Scientist: A tryptophan sits on a strand of this Pseudomonas DNA methylase, at the site facing our nanobody.

The target sequence is MPPKHRPLPAWHKQRARELRTTATDAEVRLWYCLRSGRLGGLKFRRQHPLPPYILDFYCEAAKLAVELDGSQHGGEDDAARTLDLEREGIMVLRFWNDQALKETEAVLQEIYRVASERIALLTL

The starting nanobody is QVQLQESGGGLVQAGGSLRLSCAASEHTSRIQTVGWFRQAPGKEREFVAAIIVGDGRTYYADSVKGRFTISRDNAKRTQYLQMSSLKPEDTAVYYCAASRYMVTGSLPYYYNYWGQGTQVTVSS

How should I read the results?

Colleague: Structures and outcomes alike are computed, so every statement about binding is a prediction from a modelled interface. Numbering is sequential along each chain, without an antibody scheme. Your tryptophan is target W96.

Scientist: What does Y110T do in the binder's CDR3?

Colleague: Predicted binding is weaker, so the parent stays. The tyrosine lies against target M91 and V92, hydrogen-bonding to E86 and the V92 backbone. Threonine is probably too short for that, though this variant cannot be placed reliably.

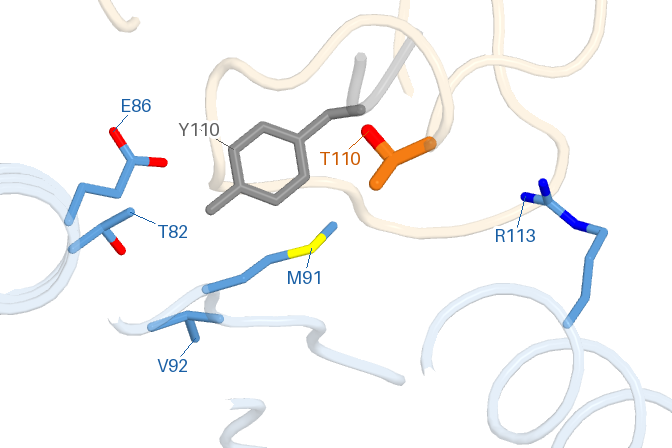
Binder edit Y110T, with the old side chain gray, the new one orange, and target T82, E86, M91, V92 and R113 blue. Each close-up shows one of several predicted models, with close polar atoms joined by dashes; only those that persist from model to model count as bonds in the text.

Scientist: And L107F, in the same loop?

Colleague: It is predicted to bind worse, and leucine stays. Leucine rests against target E86. A rigid ring may fit poorly there, but the variant's position is too uncertain to tell.

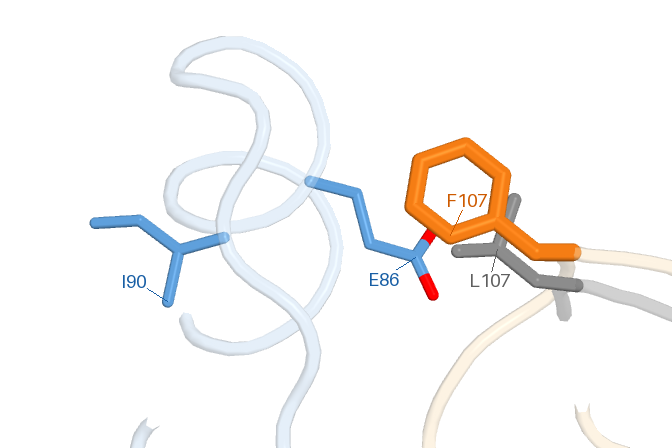
Binder edit L107F with target E86 and I90.

Scientist: What about S106L next door?

Colleague: This variant is predicted to bind more weakly and is dropped. Serine hydrogen-bonds to target E86 through both backbone and side chain. Leucine lacks the hydroxyl, but without a dependable model of the complex, the cause remains open.

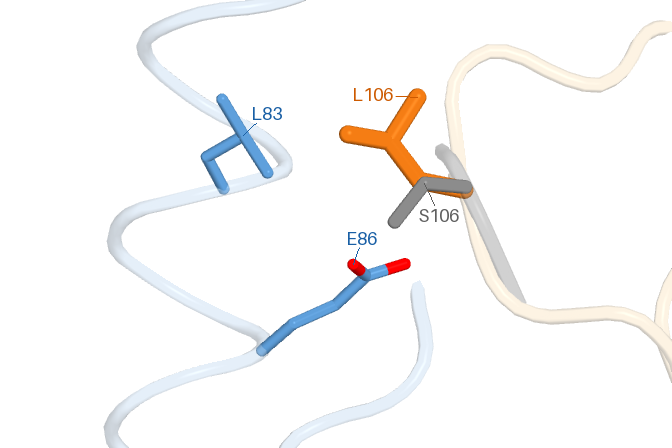
Binder edit S106L with target L83 and E86.

Scientist: How does M102L fare, also in CDR3?

Colleague: Predicted binding is stronger, making this the parent. Both side chains nestle against target D69, R94 and W96. Leucine is similarly hydrophobic and less flexible, but the unchanged contacts do not explain the gain.

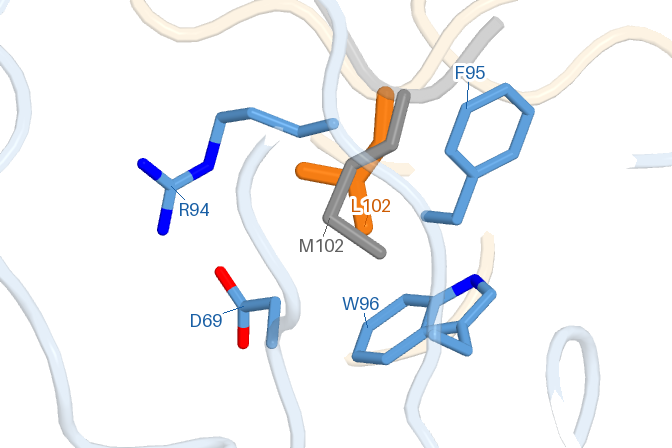
Binder edit M102L with target D69, R94, F95 and W96.

Scientist: And Y101A beside it?

Colleague: It is predicted to bind more tightly and is carried forward. Tyrosine touches target L93 and E110 and hydrogen-bonds to E110 and R113, whereas alanine sits against F95. Binder L102 gains a backbone-to-backbone hydrogen bond with target R94, and binder Q32 and R100 reach target Q99. The small side chain may let the loop settle against the strand. That apparently outweighs binder I52 leaving target W96 and binder R57 losing its salt bridge to target D69.

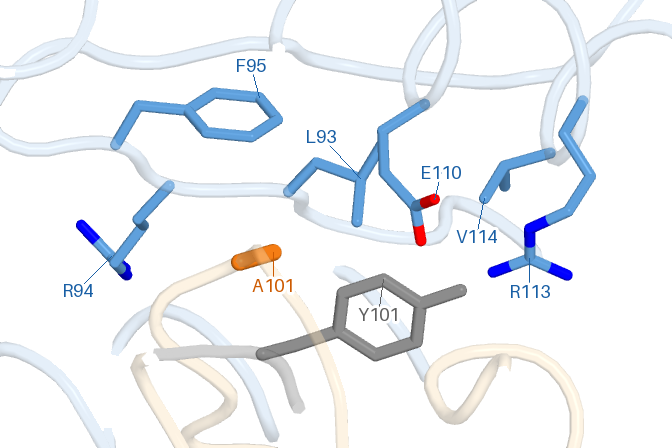
Binder edit Y101A with target L93, R94, F95, E110, R113 and V114.

Scientist: What happens with G54N in CDR2?

Colleague: Predicted binding is about the same, so glycine stays. It has no lasting target contact, while asparagine reaches target W96, and binder A101 picks up target L93. Added contact need not bring a benefit.

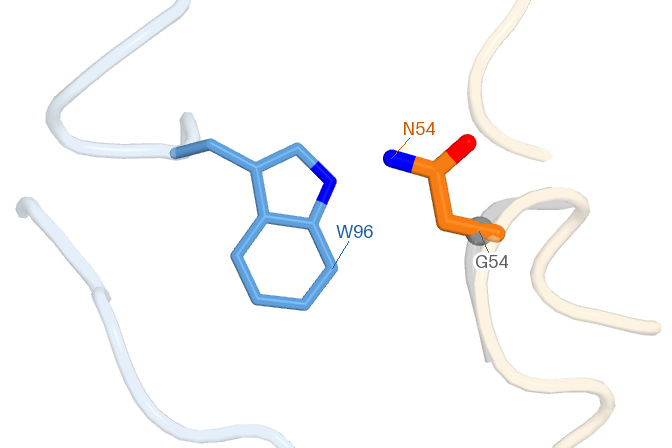
Binder edit G54N with target W96.

Scientist: Back in CDR3, what does S106R do?

Colleague: The variant is predicted to bind better and becomes the parent. Serine by now only grazes target E86. Arginine leans on target L83 while its backbone hydrogen-bonds to E86, and binder A101 meets target L93. Its long, flexible stem may supply the packing, although leucine's result in an earlier parent suggests hydrophobicity alone is insufficient.

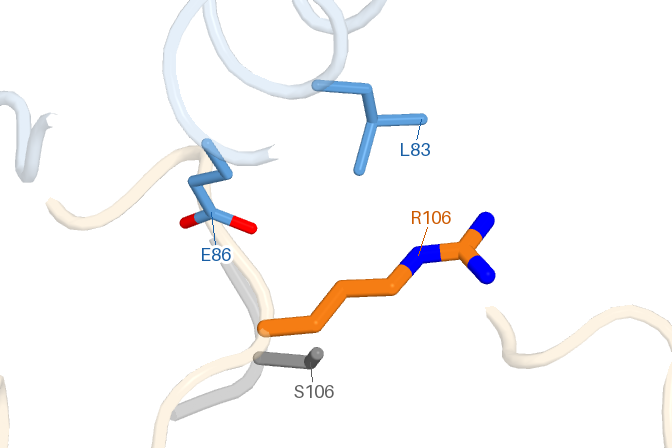
Binder edit S106R with target L83 and E86.

Scientist: And Y109G, further along that loop?

Colleague: Predicted binding is stronger, and the edit is kept. Tyrosine's packing against target M91 and L121 gives way to a hydrogen bond from the glycine backbone to target R113. Binder N112 also switches its hydrogen bond from target E110 to R113. Glycine's freedom plausibly lets the backbone turn toward that arginine.

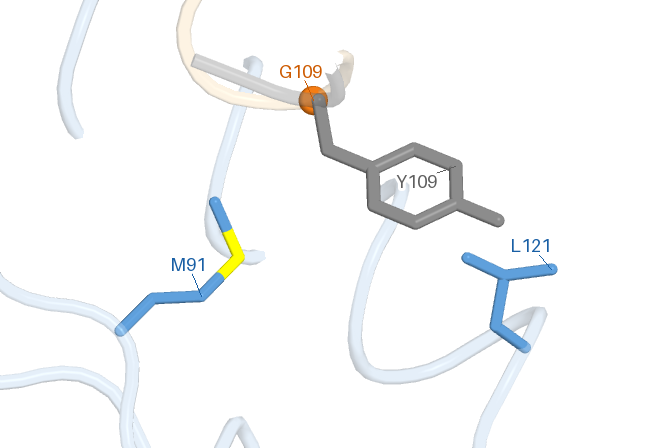
Binder edit Y109G with target M91 and L121.

Scientist: What comes of T104I in CDR3?

Colleague: Predicted binding is essentially unchanged, and threonine stays. It touches target D78 and hydrogen-bonds to T82 and R94. Isoleucine loses those bonds but lies against D78, A79 and R94, so packing may compensate for the missing hydroxyl.

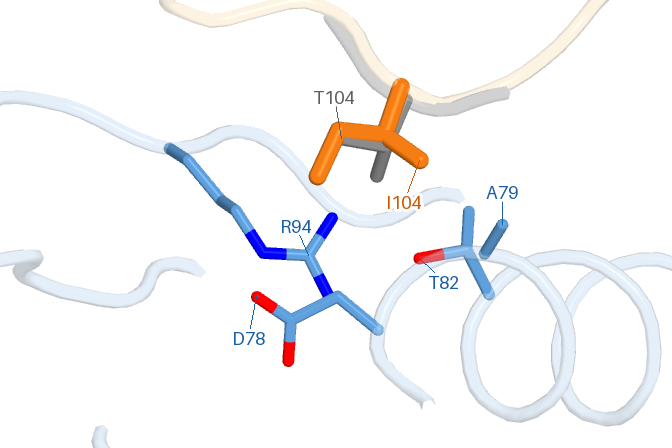
Binder edit T104I with target D78, A79, T82 and R94.

Scientist: What about A101Y, restoring that CDR3 tyrosine?

Colleague: It is predicted to bind more weakly, so alanine remains. Tyrosine keeps the contact with target F95 and adds Q99 and E110. However, the backbone bonds from binder L102 to target R94 and from binder Y110 to target R113 disappear, as does binder Q32's contact with target Q99. Again, bulk here seems to hold the loop off the strand.

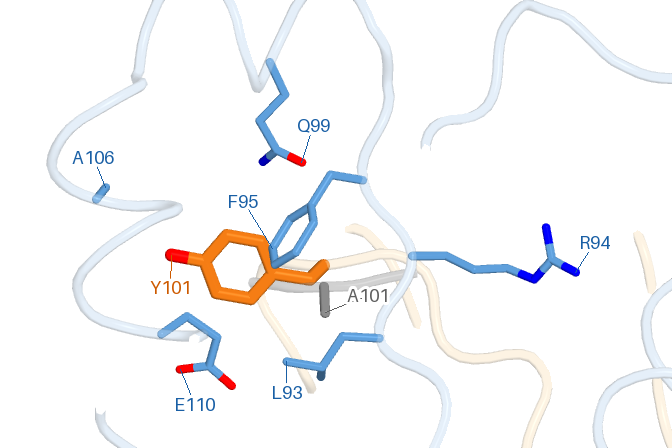
Binder edit A101Y with target L93, R94, F95, Q99, A106 and E110.

Scientist: And the neighbouring reversal, L102M?

Colleague: It is predicted to bind about equally well, and leucine is retained. Either residue contacts target D69, R94, F95 and W96 and keeps the backbone bond to R94. Leucine's earlier advantage therefore seems to depend on the surrounding loop.

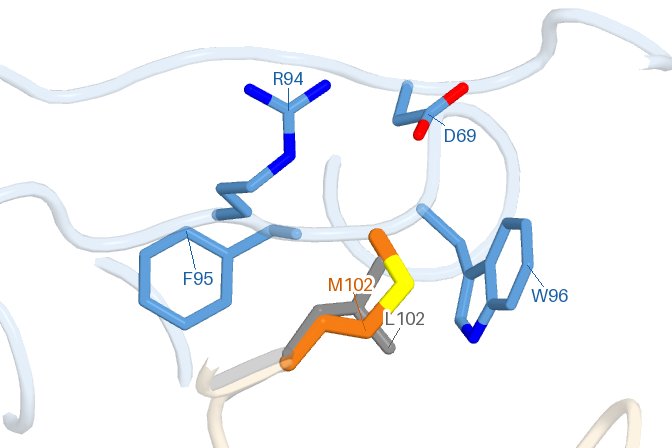
Binder edit L102M with target D69, R94, F95 and W96.

Scientist: How does R106M in CDR3 compare?

Colleague: Predicted binding holds level, so arginine stays. Methionine reproduces the packing against target L83 and the backbone bond to E86, though binder N112 loses its hydrogen bond to target R113. This suggests a long, flexible chain matters more here than positive charge.

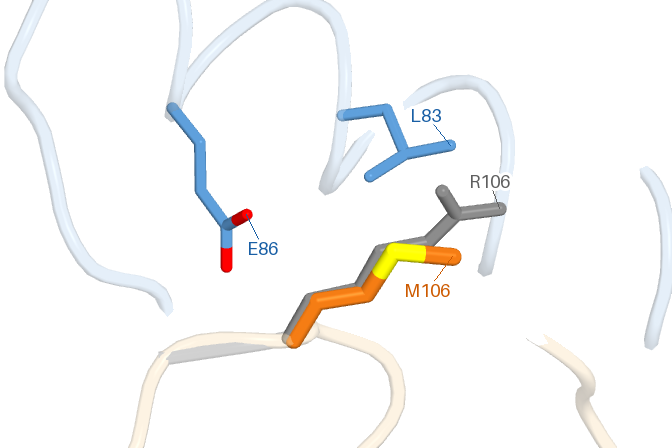
Binder edit R106M with target L83 and E86.

Scientist: What does D55M do in CDR2?

Colleague: Predicted binding is much weaker, and the parent stands. Aspartate only brushes target Q72 and W96, while methionine meets V114 with the nanobody docked differently. Replacing a charge with a hydrophobic chain may favor another arrangement, but aspartate's faint contacts do not explain so large a loss.

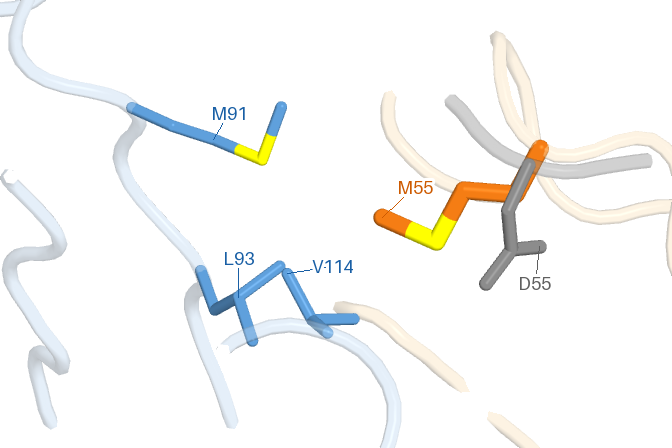
Binder edit D55M, with the old binder overlaid on the new pose, beside target M91, L93 and V114.

Scientist: And G105L in CDR3?

Colleague: It is predicted to bind far worse, so glycine stays. Glycine skims target T82 and E86, whereas leucine finds no stable partner. Binder T104 loses target D78 and T82, and binder R106 loses target L83, although binder N112 gains a hydrogen bond to target E110. The loop probably needs glycine's small size or flexibility to lie along this helix.

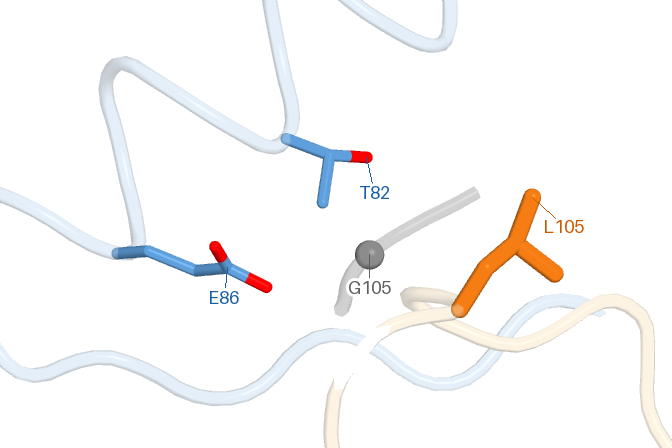
Binder edit G105L with target T82 and E86.

Scientist: What about Y111F, in the same loop?

Colleague: The variant is predicted to bind much more weakly and is set aside. Tyrosine has only a glancing contact with target R113, and phenylalanine has no persistent one. The nanobody shifts, and binder N112 loses its hydrogen bond to target R113. The hydroxyl may support the loop's shape, but the contacts do not establish that.

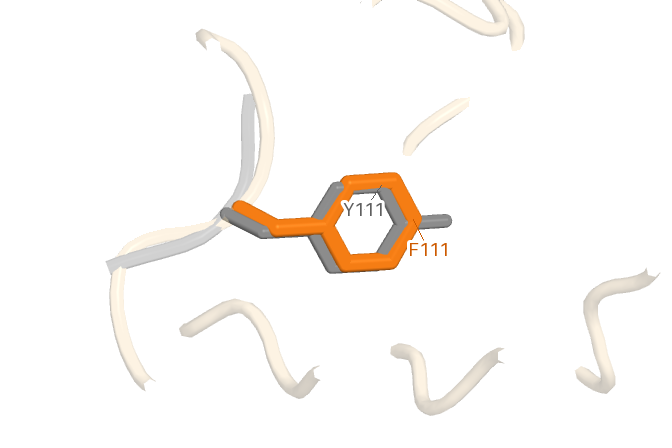
Binder edit Y111F, with the old binder overlaid on the new pose and no target residue near enough to draw.

Scientist: And R30N in CDR1?

Colleague: Predicted binding hardly changes, and arginine is kept. It rests against target E103 and forms a salt bridge with it, while asparagine makes no lasting contact. Binder N112 also trades target R113 for E110. The bridge seems dispensable, perhaps because water competes for those charges.

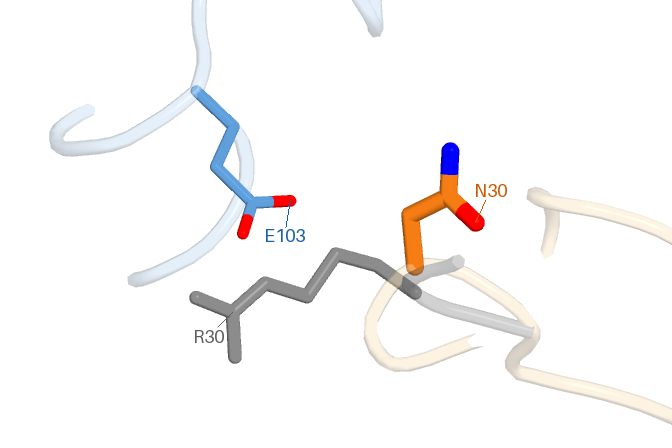
Binder edit R30N with target E103.

Scientist: Which design comes out best overall?

Colleague: The one carrying Y101A, M102L, S106R and Y109G. It is predicted to bind far more tightly than the start, with a confidently modelled interface.

Its sequence is QVQLQESGGGLVQAGGSLRLSCAASEHTSRIQTVGWFRQAPGKEREFVAAIIVGDGRTYYADSVKGRFTISRDNAKRTQYLQMSSLKPEDTAVYYCAASRALVTGRLPGYYNYWGQGTQVTVSS

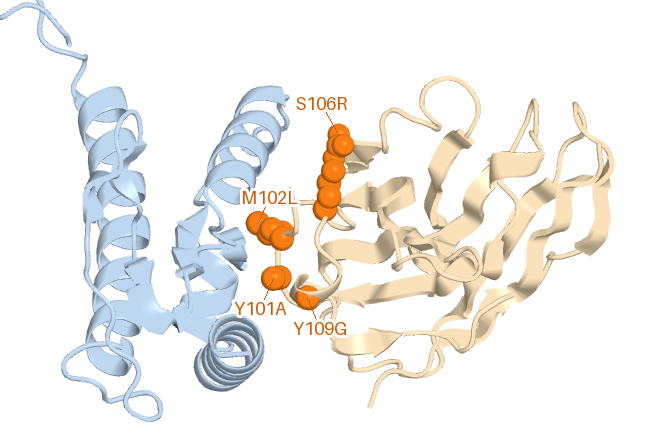
The final complex, with the target pale blue, the binder pale orange, and side chains differing from the start as orange spheres.

Scientist: So what does this target want from a binder?

Colleague: The predictions favor a CDR3 whose backbone can hydrogen-bond to target E86, R94, Q99 and R113. On the binder, that goes with small residues at 101 and 109, leucine or methionine at 102 against target W96, and a long, flexible arginine or methionine at 106 against target L83. Binder 104 accepts threonine or isoleucine. Binder L107 and Y110 are worth keeping, together covering target E86, M91 and V92.

The predictions disfavor tyrosine at binder 101 or 109, phenylalanine at 107 and, at least in the starting loop, leucine at 106. They also favor leaving binder D55, G105 and Y111 alone: these scarcely meet the target, yet the edit at each brings a large predicted loss.